Student: The target is an archaeal cobalt chelatase, with this sequence: MDPSVVVCSGCCCGRVDRGHPEVPIDHLNEAWEMYQLGEKVDLTISGCLGPCSMHNVSKLITNNKEIWIGELDRQEHYDAIVSWAIEISQSVYDVKIPEILKSQIFTPDSKYLA

The starting design is an 83-residue minibinder: DELAREIRRALREVLRRAPDESPKEVAREVAREVSRRLDVEVRGLPWFDPRRGYVSFTFFVRLRDGEPYMFRFYKADIEALLQ

This is the structural model for those sequences.
């Protein structure tokens, strides 16, 4: 499976009215364009991904597995996603999840796993 | 190292010179200045953290050989710059 990042931008994501940051769509698009990441890593800005209790969520997809990350409430989290994608675009497939994202990993309710 | 120092210098200078300038314009000026002085491609974007009430910046850099670098300035970094 081709590596990809799926970023939630709808529903429960980016709820500034509840104190959560906007989803940094412009930052993600700029990084993907400037570094030509799309040649190696797909970026999908999606609507709702389901697990609303985790607020801002995303999926990191690699090697036929989905890694769900949630409570993405700091710029550092999204910067780490970009760093992950840069490393994949430049290196072999054994790129490790950035440390700051490891505490954000969660297991969604099985109904969201398709 | 030279890239990091130049971005820090430019960000400090722009923030001190134009304290009322919008974060987007600050980022744009820093990116333009660094791009010109070091002949590299730079794009700068601000981030507003409504929960914590501060602005931070990310600068995406691409060297002439295509090598990517990303520089991040969060609240504490900006406070240190302005001391």
């Amino acid at each position: 499976m081709d590596p990809s990042v799926v970023v939630c931008s709808g529903c429960c994501c980016g709820r500034v009215d509840r104190g959560h940051p906007e989803v940094p769509i412009d930052h993600l698009n700029e990084a993907w364009e400037m570094y030509q990441l799309g040649e190696k890593v797909d970026l999908t800005i999606s609507g709702c991904l389901g697990p609303c209790s985790m607020h801002n969520v995303s999926k990191l997809i690699t090697n036929n597995k989905e890694i769900w990350i949630g409570e993405l409430d700091r710029q550092e989290h999204y910067d780490a996603i970009v760093s992950w994608a840069i490393e994949i675009s430049q290196s072999v497939y054994d790129v490790k999840i950035p440390e700051i994202l490891k505490s954000q990993i969660f297991t969604p309710d099985s109904k969201y796993l398709a | 190292d030279e890239l990091a120092r130049e971005i820090r210098r430019a960000l400090r200078e722009v923030l001190r010179r134009a304290p009322d300038e919008s974060p987007k314009e600050v980022a744009r000026e820093v990116a333009r200045e660094v791009s010109r002085r070091l002949d590299v491609e730079v794009r700068g974007l601000p981030w507003f953290d409504p929960r914590r009430g501060y602005v931070s910046f990310t600068f995406f850099v691409r060297l002439r050989d295509g090598e990517p670098y990303m520089f991040r300035f969060y609240k504490a970094d900006i406070e240190a710059l302005l001391q």

Where does it sit?

Tutor: Its three strands lie across target helices carrying His27 to Tyr35 and Gln75 to Gln90, while a binder loop reaches toward the target's Val16 and Pro21. All structures and outcomes here are computed predictions, not laboratory measurements.

Student: In the binder's second strand, Thr58 hydrogen-bonds to the target's Gln75. What does T58A do?

Tutor: It underperforms the starting design in silico, with no reliable placement on the target. Alanine lacks the hydroxyl, so losing that bond is a plausible cause.

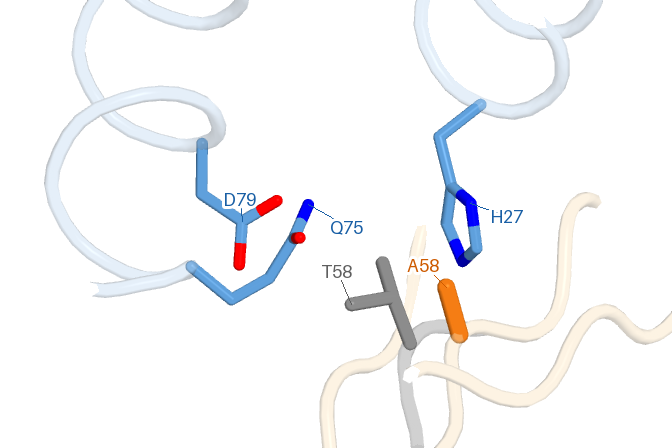
T58A is shown with the old side chain in gray, the new one in orange, and target residues His27, Gln75 and Asp79 in blue. Dashes in these pictures mark polar contacts in a single prediction; some don't hold up in repeat predictions, and the text doesn't count them.

Student: Glu67, in the binder's third strand, only grazes the target's Gln90. What about E67K?

Tutor: The two come out about level, so the start remains the working design. Lysine finds no lasting contact, which suggests that charge matters little here.

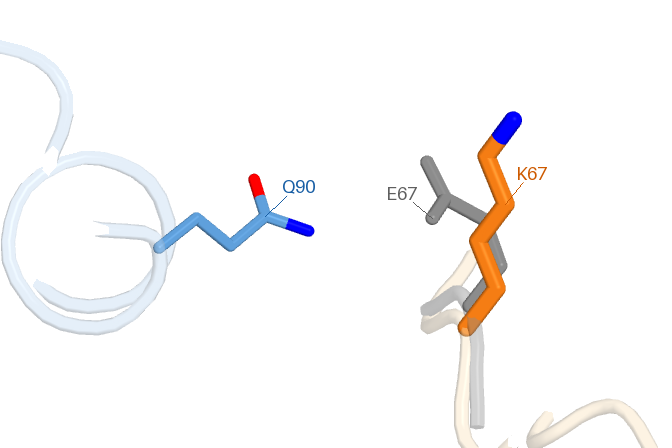
E67K is shown beside the target's Gln90.

Student: In the first strand, the binder's Trp47 rests against target residues Pro21, Arg74 and Gln75. How does W47Q fare?

Tutor: This variant underperforms, and its position is uncertain. Glutamine probably offers too little nonpolar surface for that patch.

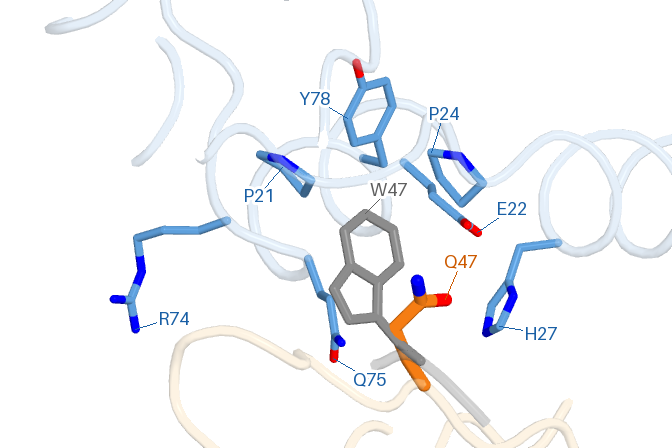
W47Q is shown among target residues Pro21, Glu22, Pro24, His27, Arg74, Gln75 and Tyr78.

Student: Its neighbor Pro46 just brushes the target's His27. And P46L?

Tutor: Leucine underperforms proline, giving no dependable complex. With so little contact to lose, proline may matter for the shape it gives the backbone.

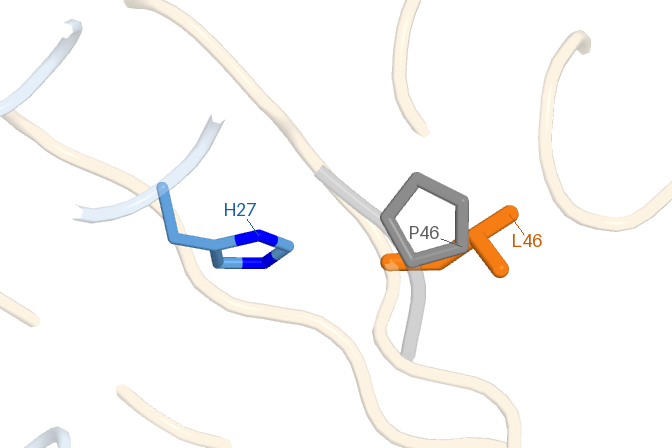
P46L is shown near the target's His27.

Student: Back at the binder's Glu67, with its faint touch on the target's Gln90, what does E67P do?

Tutor: It underperforms in silico and has no convincing placement. Since lysine is tolerated, the likely trouble is proline's ring, which restricts the backbone and removes an amide hydrogen.

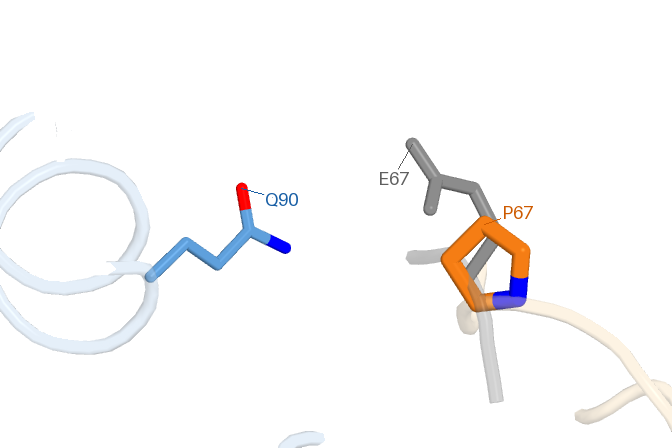
E67P is shown beside the target's Gln90.

Student: Leu45, in the binder's first strand, lies against the target's His27 and Glu30. What comes of L45S?

Tutor: It outperforms the start by a wide margin and becomes the working design. Serine stays against His27 and hydrogen-bonds to it, so a small polar group seems to suit this polar spot. The binder's loop also gains bonds: Arg51 to the target's Val16 backbone, and Arg52 to the backbone and charged side chain of the target's Asp73. Some contacts go, including the salt bridge from binder Arg43 to target Glu30.

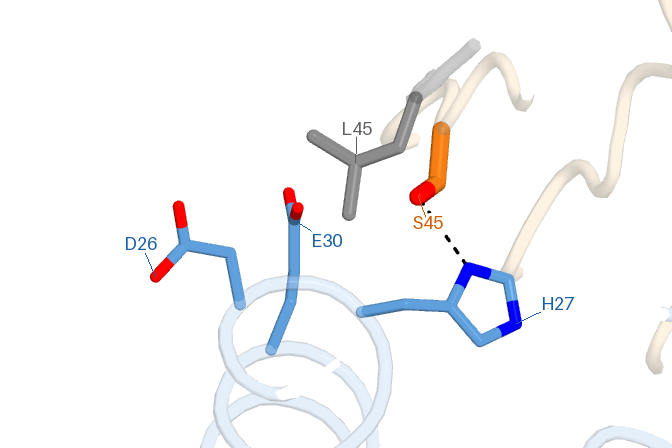
L45S is shown with target residues Asp26, His27 and Glu30.

Student: The binder's Phe60, in the second strand, nestles among target residues His27, Glu30, Ala31, Met34 and Tyr35. What about F60W?

Tutor: It underperforms the working design. Tryptophan touches the same residues, but contacts shift elsewhere: binder Arg43 regains target Glu30, while binder Thr58 loses a hydrogen bond to target Asp79. The larger ring may nudge the whole sheet.

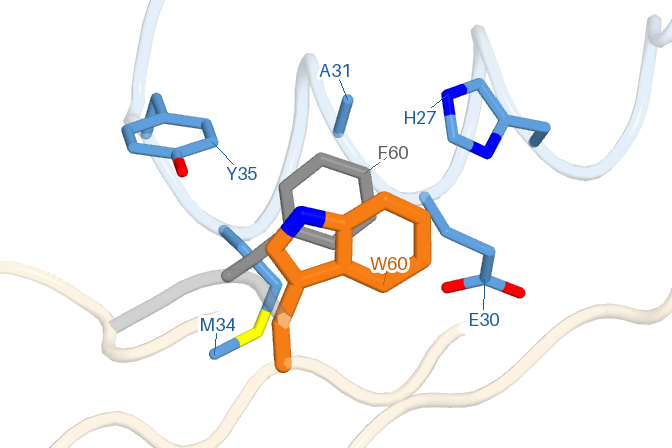
F60W is shown among target residues His27, Glu30, Ala31, Met34 and Tyr35.

Student: In the third strand, binder Arg72 leans on the target's Asp79 and hydrogen-bonds to its Ser83. How does R72P compare?

Tutor: It is roughly a tie, and arginine stays. Proline only skims the target's Gln75 and Asp79, and binder Tyr74 loses its bond to Asp79. Arginine's contacts may be dispensable, or offset by gains such as extra packing by binder Trp47.

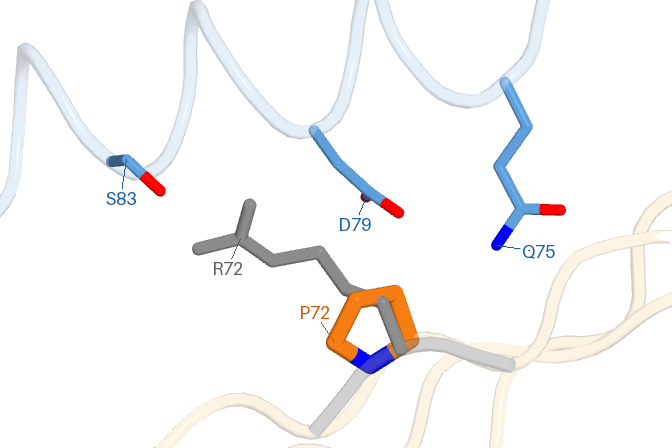
R72P is shown with target residues Gln75, Asp79 and Ser83.

Student: Binder Glu67 hardly reaches the target's Gln90, while binder Pro68 sits against its Tyr35, Ile86 and Gln90. What do E67A and P68D do together?

Tutor: The pair underperforms badly. Alanine holds no contact, aspartate lies against the target's Met34 instead, and binder Ser45 loses its hydrogen bond. A charge facing a largely nonpolar patch is a reasonable suspect, though neither replacement is tested alone.

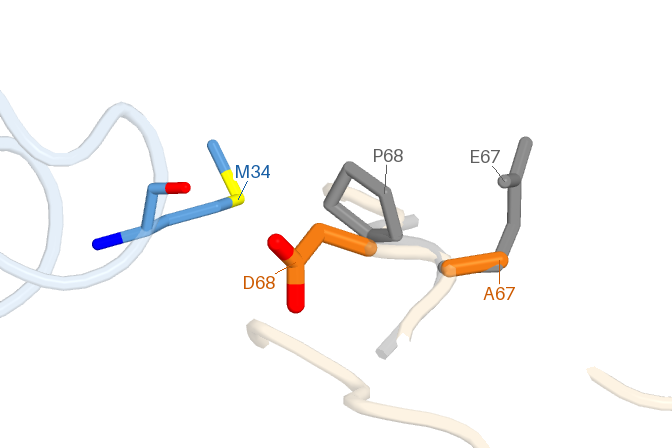
P68D and E67A are shown with the target's Met34, the old binder laid onto the new pose.

Student: And P68F alone, replacing the proline that meets the target's Tyr35, Ile86 and Gln90?

Tutor: That variant heavily underperforms, with no trustworthy arrangement on the target. Being nonpolar is apparently not enough, and proline's compact size or fixed backbone may be needed.

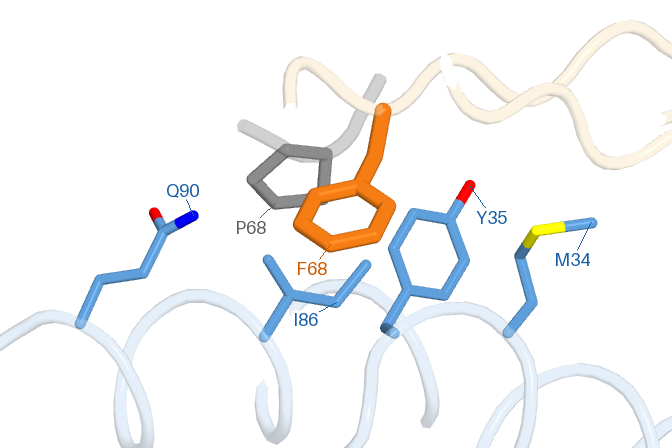
P68F is shown among target residues Met34, Tyr35, Ile86 and Gln90.

Student: Binder Trp47 now touches the target's Pro21 and Gln75, hydrogen-bonding to the latter. What happens with W47R?

Tutor: In silico it underperforms by a long way, and no clear pose emerges. Like glutamine, arginine gives up nonpolar surface, and it may also be repelled by the target's Arg74.

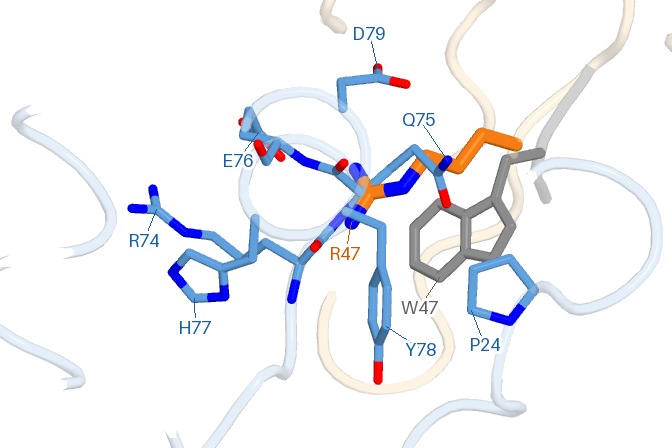
W47R is shown laid onto the earlier design's pose, with target residues Pro24, Arg74, Gln75, Glu76, His77, Tyr78 and Asp79.

Student: What about W47M, at that same tryptophan against the target's Pro21 and Gln75?

Tutor: Methionine outperforms tryptophan and joins Ser45 in the working design. It fits against the target's Pro24, His27 and Gln75, with a backbone hydrogen bond to Gln75. Binder Pro50 gains packing on target Val16 and Pro21, and binder Arg43 again pairs with target Glu30. A flexible, nonpolar chain probably follows this surface better than a rigid ring.

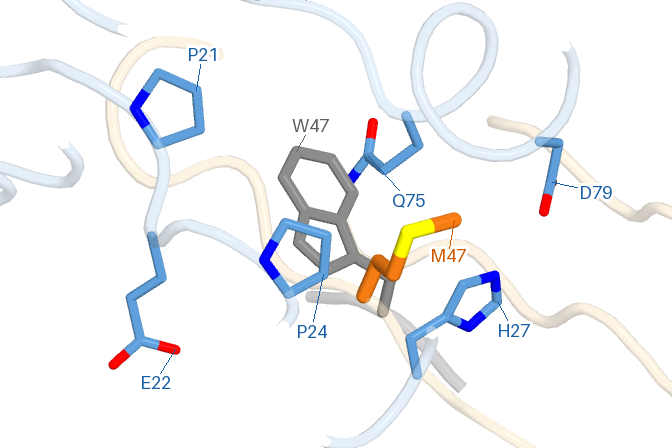
W47M is shown among target residues Pro21, Glu22, Pro24, His27, Gln75 and Asp79.

Student: Binder Ser45 bonds to the target's His27, and binder Arg72 contacts its Asp79 and Ser83. How does S45D with R72I fare?

Tutor: It underperforms severely and cannot be placed with confidence. Aspartate near the target's acidic Asp26 and Glu30 could be repelled, but isoleucine's share cannot be separated out.

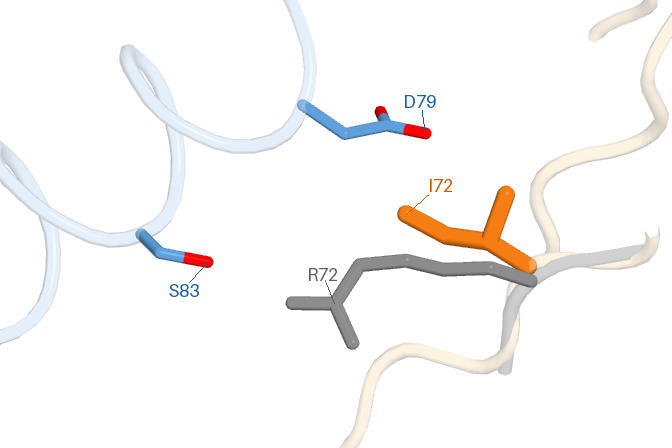
R72I is shown with the target's Asp79 and Ser83, the variant laid onto the earlier design's pose.

Student: In the binder's loop, Pro50 presses on target residues Val16, His20 and Pro21. What does P50V do?

Tutor: It outperforms the working design and is carried forward. Yet valine only grazes Val16, and binder Arg51 loses its salt bridge to target Asp73, so the contacts offer no clear explanation. Binder Arg52 is no longer close to target Arg74, which might ease repulsion.

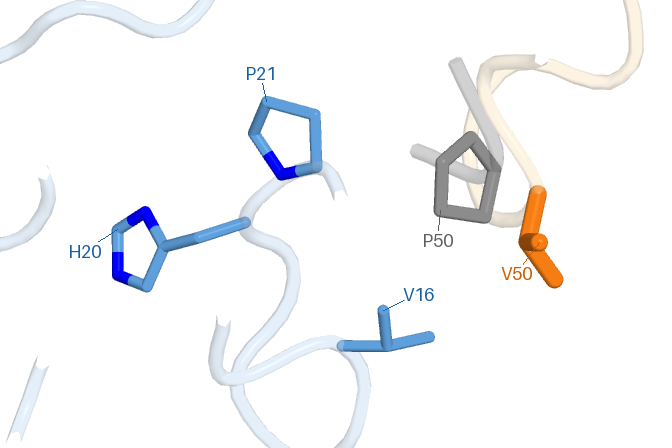
P50V is shown with target residues Val16, His20 and Pro21.

Student: Lys24, in the binder's second helix, scarcely meets the target's Asp26, and binder Arg72 still contacts its Asp79 and Ser83. What about K24R with R72P?

Tutor: Together they outperform the working design in silico, and both are kept. Arg24 only brushes Asp26, as Pro72 does Asp79, leaving the gain unexplained. R72P alone makes little difference in an earlier design, but the background has changed, so neither replacement can take the credit.

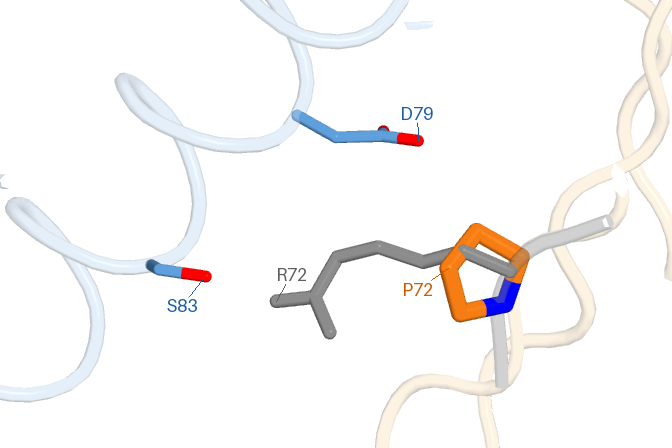
R72P is shown beside the target's Asp79 and Ser83.

Student: In the second strand, binder Arg62 hydrogen-bonds to the backbone of the target's Met34. And R62S?

Tutor: This replacement underperforms, so arginine stays. Serine makes only glancing contact with Met34, probably being too short for that bond. Farther off, binder Val50 loses a backbone hydrogen bond to target Glu22, though binder Tyr54 gains a bond to target Gln75.

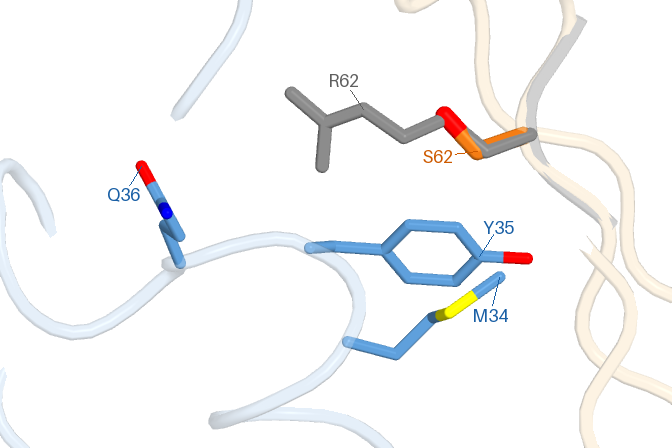
R62S is shown with target residues Met34, Tyr35 and Gln36.

Student: Which design comes out best overall?

Tutor: The one carrying K24R, L45S, W47M, P50V and R72P, which far outperforms the start in silico and has a confidently predicted interface: DELAREIRRALREVLRRAPDESPREVAREVAREVSRRLDVEVRGSPMFDVRRGYVSFTFFVRLRDGEPYMFPFYKADIEALLQ

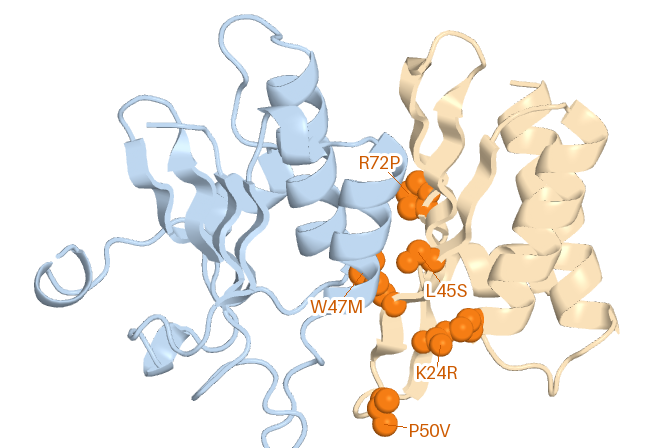
The final complex is shown with the target in pale blue, the binder in pale orange, and side chains that differ from the start as orange spheres.

Student: So what does this target want from a binder?

Tutor: The predictions favor a small, neutral hydrogen-bonding residue at binder position 45, facing the target's His27, and a flexible nonpolar one at 47, between its Pro24 and Gln75. Around the target's Met34 and Tyr35, they favor phenylalanine at 60, a long hydrogen-bond donor at 62 and proline at 68. Threonine's hydroxyl is preferred at 58, and valine over proline at 50.

Other binder residues contribute without being tested: Arg43 pairs with the target's Glu30 and Glu33, Met70 covers its Val82 and Ile86, and Tyr74 bonds to its Asp79.

On the binder, the predictions discourage glutamine or arginine at 47, larger rings at 60 or 68, shortening 58 or 62, leucine at 46 and proline at 67. Aspartate at 45 or 68 also looks unfavorable, though that rests only on paired replacements.